Client: How does a binder cover a surface where oily side chains sit among acids and bases? My target is the alkaline phosphatase synthesis transcriptional regulatory protein PhoP, from Chloroflexota.

Target: MSRVATMLIVEDEPETASLLETYFRAQGYQVLTAASGEEALSMAQAHPVDLIVLDIRLPDIDGFEVFRQLRAHRRTREVPVIFLTEKRERESRLTGLEMGAHDYIPKPFSLQELRARVQNILRRSRAEPAIDGLTGLPGRPLILESLREQLEQSDWGALLIGLEGLEAFGERYGFVARDDAIRAVGLLLTGINHENGDAFFLGHIGEGWFILIGSRHQVNAVAPQAIARLKSALPYFYPLQDVEGKPPDLPALRIATARVQGTEGPFPDPEAVIRRLLERREALPR

Starting minibinder: MRRRYDFSFSGELFDLDFIIDFIREFVREWLKDRNGGRDFNEEELAEALSEMSEDDEIEIIKEFLEEFGDRDPLFIDFFLFFLELFIRRFR

Consultant: It must bury hydrophobic surface without stranding charges. Every structure and outcome here is computed, not measured in a laboratory.

Client: Predict the consequence of E to D at position 12, D to S at 72, F to H at 81 and L to M at 85.

Consultant: Probably weaker engagement. Binder H81 adds hydrogen bonds and M85 adds packing, but the shortened loop residues 12 and 72 release target R229 and H194. Those losses may outweigh the gains.

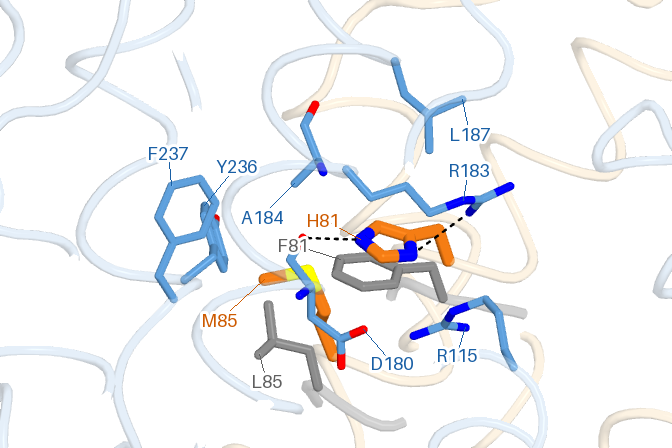
Mutations at 81 and 85 near target D180 and F237, with old side chains gray, new ones orange and target residues blue. Only one of the repeated predictions is pictured each time, with dashes for its possible hydrogen bonds; some don't hold up in repeat predictions, and the text doesn't count them.

Client: What would you anticipate from F to N at position 14, F to A at 81, R to E at 88 and F to Y at 90?

Consultant: A steep predicted decline, with no reliable pose. Plausibly, removing two contacting rings costs packing, while binder E88 repels target D180, formerly a salt-bridge partner.

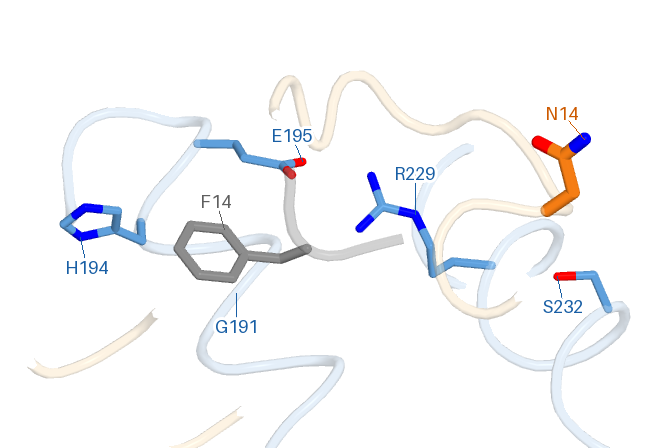
F to N at 14, overlaid on the earlier pose near target H194 and E195.

Client: What's the verdict on I to F at position 20 and L to Q at 80?

Consultant: Neutral, with predicted binding about unchanged. Binder F20 still meets target Y236, while Q80 leaves target Y23 and L111. The starting design stays.

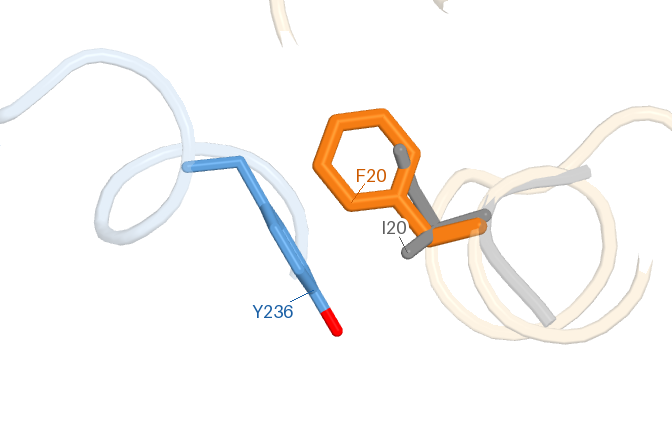
I to F at 20 beside target Y236.

Client: What do F to M at position 14 and I to F at 61 do?

Consultant: They weaken modelled binding. The binder's loop loses its ring against target G191, H194 and E195, plus its backbone hydrogen bonds, and position 61 loses target L19. Either mutation could be responsible.

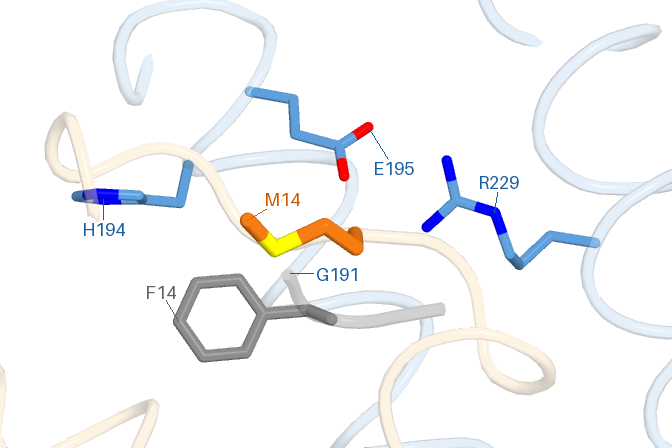
F to M at 14 near target E195 and R229.

Client: Explain what E to W at position 54 and F to L at 78 do.

Consultant: They greatly impair predicted binding. In binder helix 4, F78 covers target L187, L188 and G191, whereas leucine only grazes L187. Binder W54 finds no lasting partner, and several loop contacts disappear.

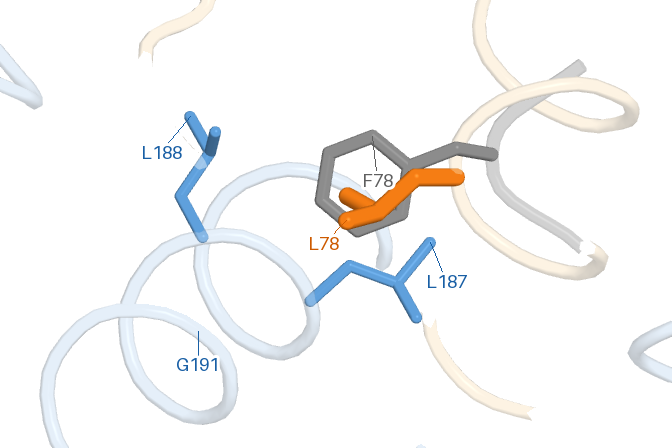
F to L at 78 near target L187, L188 and G191.

Client: Predict the consequence of L to S at position 13, F to Y at 14, and E to R at both 59 and 84.

Consultant: Probably stronger engagement, making this the best design so far. Binder R59 and R84 form salt bridges with target E15 and D180. Binder Y14 preserves the ring's contacts, and position 13 stays marginal. Better charge matching is a likely reason, though this round doesn't isolate it.

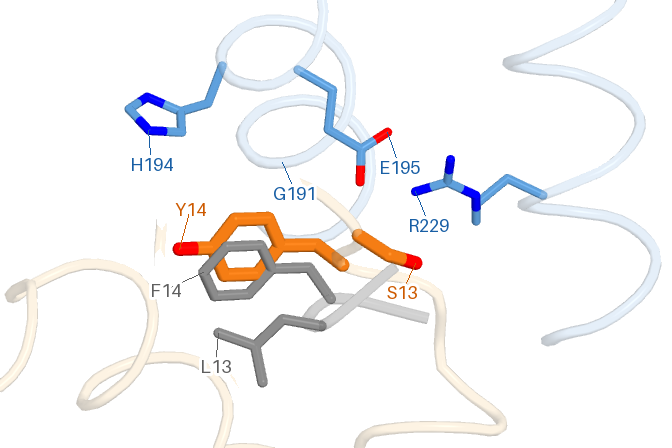
Mutations at 13 and 14 near target H194 and E195.

Client: On that design, what would you anticipate from E to M at position 54 and F to W at 81?

Consultant: A large predicted decline. Binder M54 loses target P108, and W81 loses target D180 and A184, perhaps because tryptophan is too bulky there.

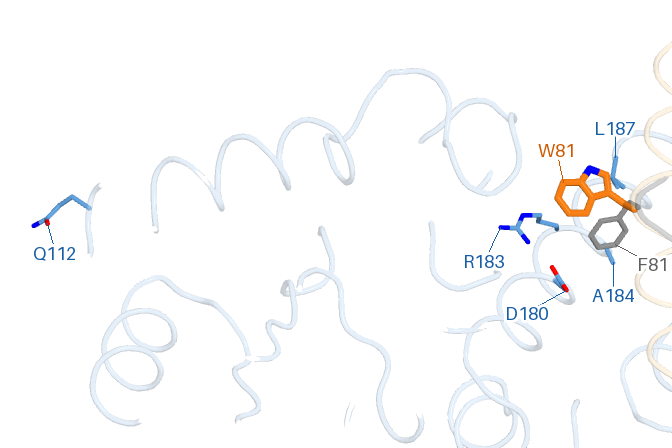
F to W at 81 near target R183 and L187.

Client: What's the verdict on F to L at position 9, I to G at 61, R to Q at 84 and F to Y at 90?

Consultant: Neutral in the predictions, so none is kept. Binder G61 loses target L19 and Q84 loses the bridge to target D180, perhaps offset by less repulsion from target R183. Binder Y90 retains target L240, and position 9 remains uninvolved.

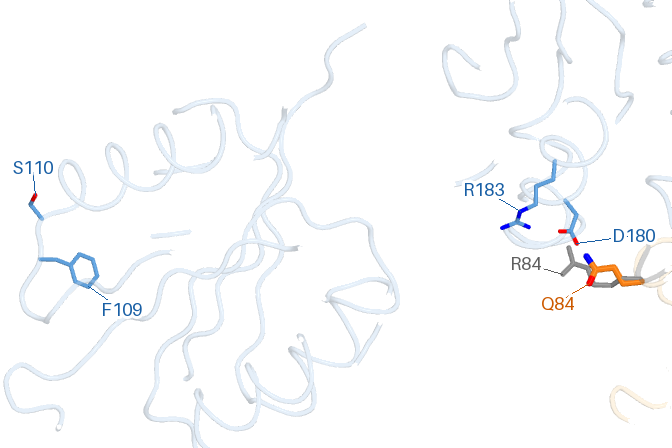
R to Q at 84 near target D180 and R183.

Client: What do F to L at position 78 and F to Q at 81 do?

Consultant: They strengthen predicted binding, and both carry forward. Binder Q81 hydrogen-bonds to target D180 and R183 while still lying against A184 and L187. An amide both donates and accepts, which suits that charged pair. Binder L78 covers less surface, so glutamine seems the likelier contributor.

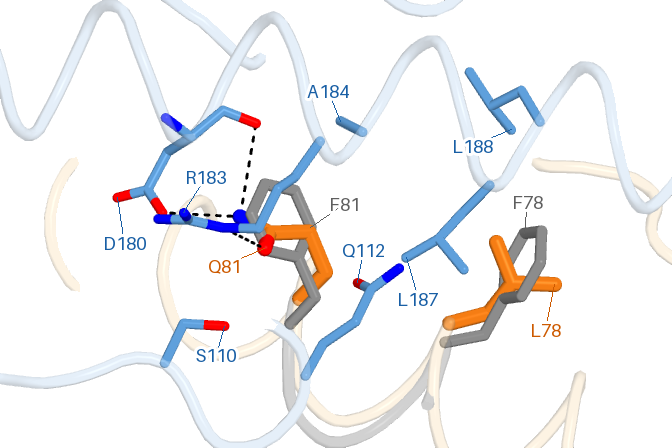
Mutations at 78 and 81 near target D180, R183 and L187.

Client: Explain what L to F at position 80 and Q to K at 81 do.

Consultant: They sharply impair modelled binding. Binder K81 pairs with target D180, but gives up the amide's hydrogen bonds and probably repels target R183. Binder F80 merely brushes target Y23.

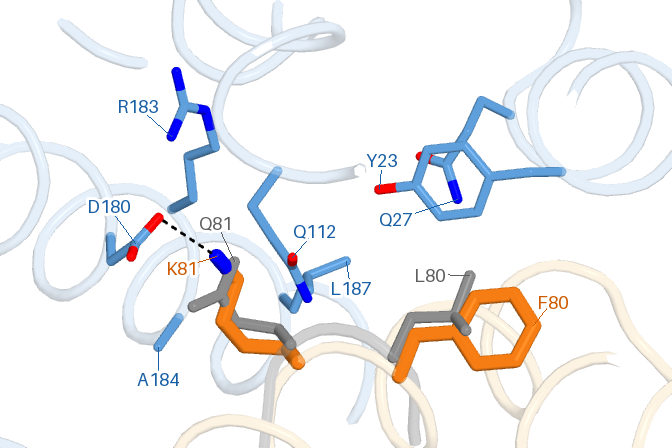
Mutations at 80 and 81 near target Y23, D180 and R183.

Client: Predict the consequence of E to Y at position 12, D to Y at 55, D to N at 77 and Q to D at 81.

Consultant: Probably much weaker engagement. Binder D81 bridges to target R115 and R183 but abandons D180, while binder N77 trades its salt bridge for hydrogen bonds. Despite new contacts, serving only half the charged pair may be costly.

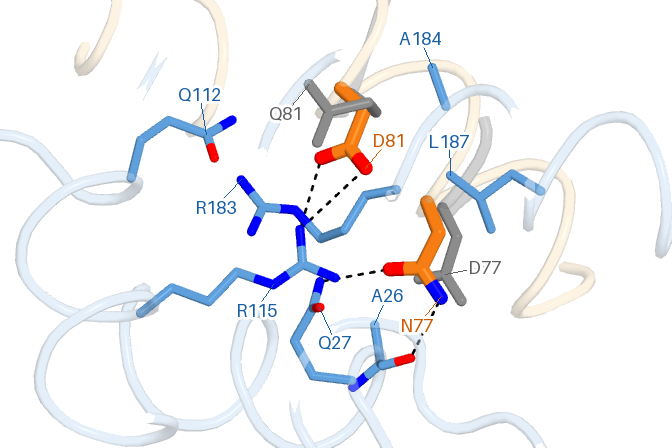
Mutations at 77 and 81 near target Q27, R115 and R183.

Client: What would you anticipate from E to F at position 12, I to A at 20, L to F at 78 and F to I at 90?

Consultant: A predicted decline. Binder F78 regains its broader packing, but A20 loses target Y236 and I90 scarcely reaches target L240. Uncovering that hydrophobic patch may explain it.

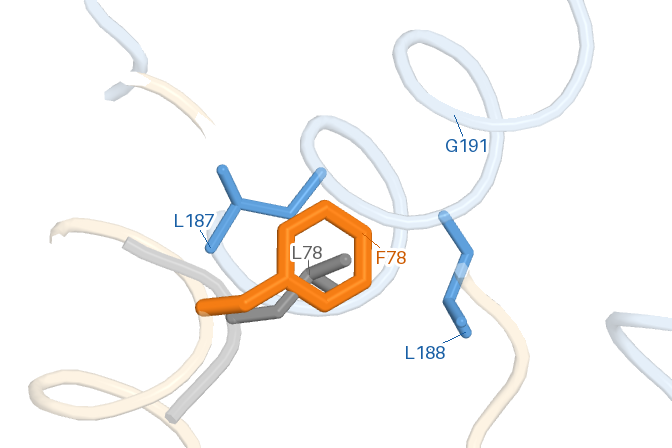
L to F at 78 near target L187, L188 and G191.

Client: What's the verdict on G to P at position 69 and Q to H at 81?

Consultant: Unfavourable, with weaker binding expected. Binder H81 keeps the packing but lacks hydrogen bonds to the side chains of target D180 and R183. Binder P69 has no steady partner, though it could strain its loop.

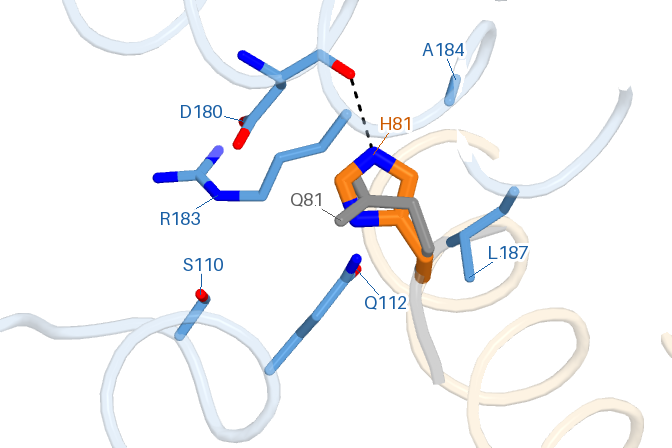
Q to H at 81 near target D180 and R183.

Client: What do Y to H at position 14, F to H at 82, L to V at 85 and R to E at 89 do?

Consultant: They severely weaken predicted binding, leaving no trustworthy pose. Beforehand, binder F82 meets target A184 and L188, L85 meets target F237, and R89 meets target Y236 and L240. Disturbing these along with the loop's ring probably sacrifices too much packing.

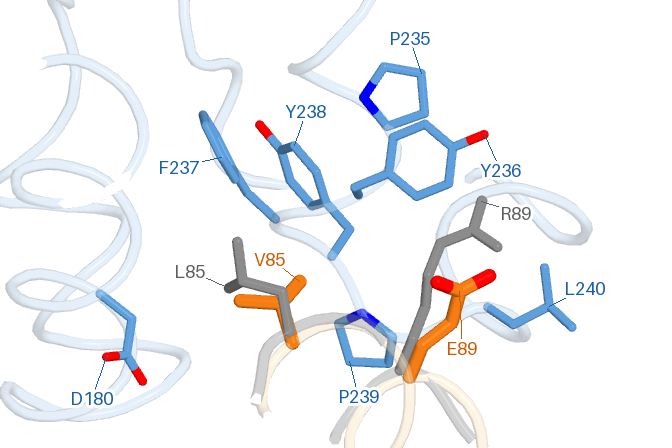
Mutations at 85 and 89, overlaid on the earlier pose near target F237 and L240.

Client: Explain what L to R at position 74 and F to I at 90 do.

Consultant: They impair predicted binding. Binder R74 adds a salt bridge to target D198 and a hydrogen bond to H194, but binder I90 nearly loses target L240. That mutation recurs in a declining round, suggesting the ring matters.

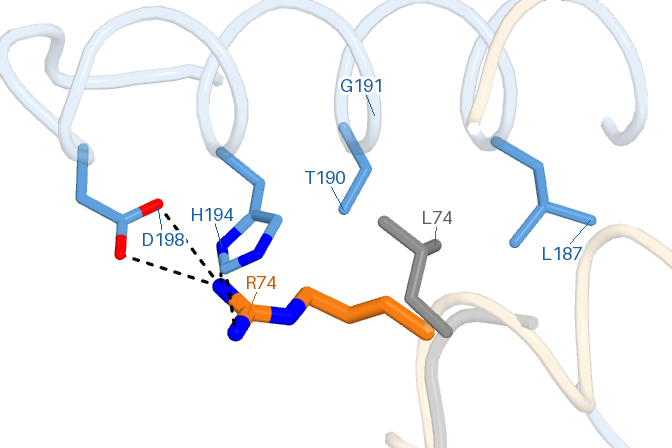
L to R at 74 near target H194 and D198.

Client: Predict the consequence of S to E at position 13, L to T at 65, D to Y at 77 and L to I at 80.

Consultant: Probably far weaker engagement. Binder Y77 still touches target L187 but loses the salt bridge to R115, a plausible cause. The other mutated positions lose already faint contacts.

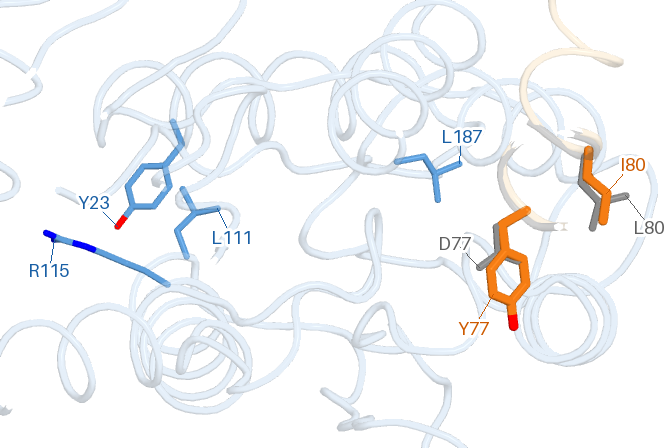
Mutations at 77 and 80 near target Y23, R115 and L187.

Client: Which design is best overall?

Consultant: The one from round nine, predicted to bind far better than the start. It carries S13, Y14, R59, L78, Q81 and R84.

Its sequence: MRRRYDFSFSGESYDLDFIIDFIREFVREWLKDRNGGRDFNEEELAEALSEMSEDDEIRIIKEFLEEFGDRDPLFIDLFLQFLRLFIRRFR

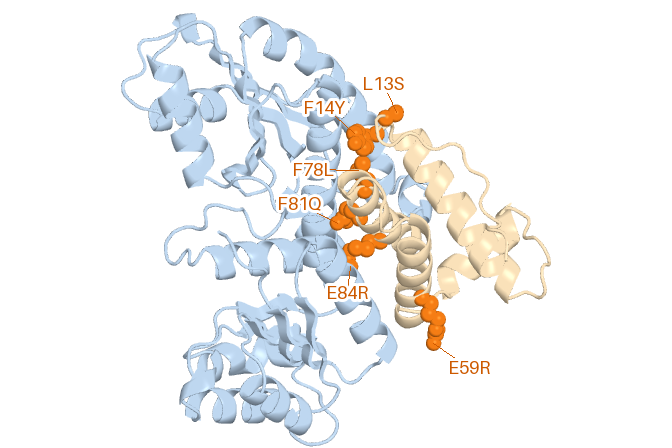
The final complex, with the target pale blue, the binder pale orange and changed side chains as orange spheres.

Client: What does this target want from a binder?

Consultant: The predictions favor glutamine at binder position 81 for target D180 and R183, an acid at 77 for target R115, and arginines at 59 for target E15 and 88 for target D180. Binder R84 appears more negotiable.

For packing, they favor phenylalanine or tyrosine at binder positions 14 and 90, hydrophobic side chains at 16, 20, 78, 82 and 85, and arginine at 89 along target Y236 and L240. They discourage charge or extra bulk at 81, removing the acid at 77, and losing the rings at 14 and 90. Because the mutations come in groups, each preference remains an inference.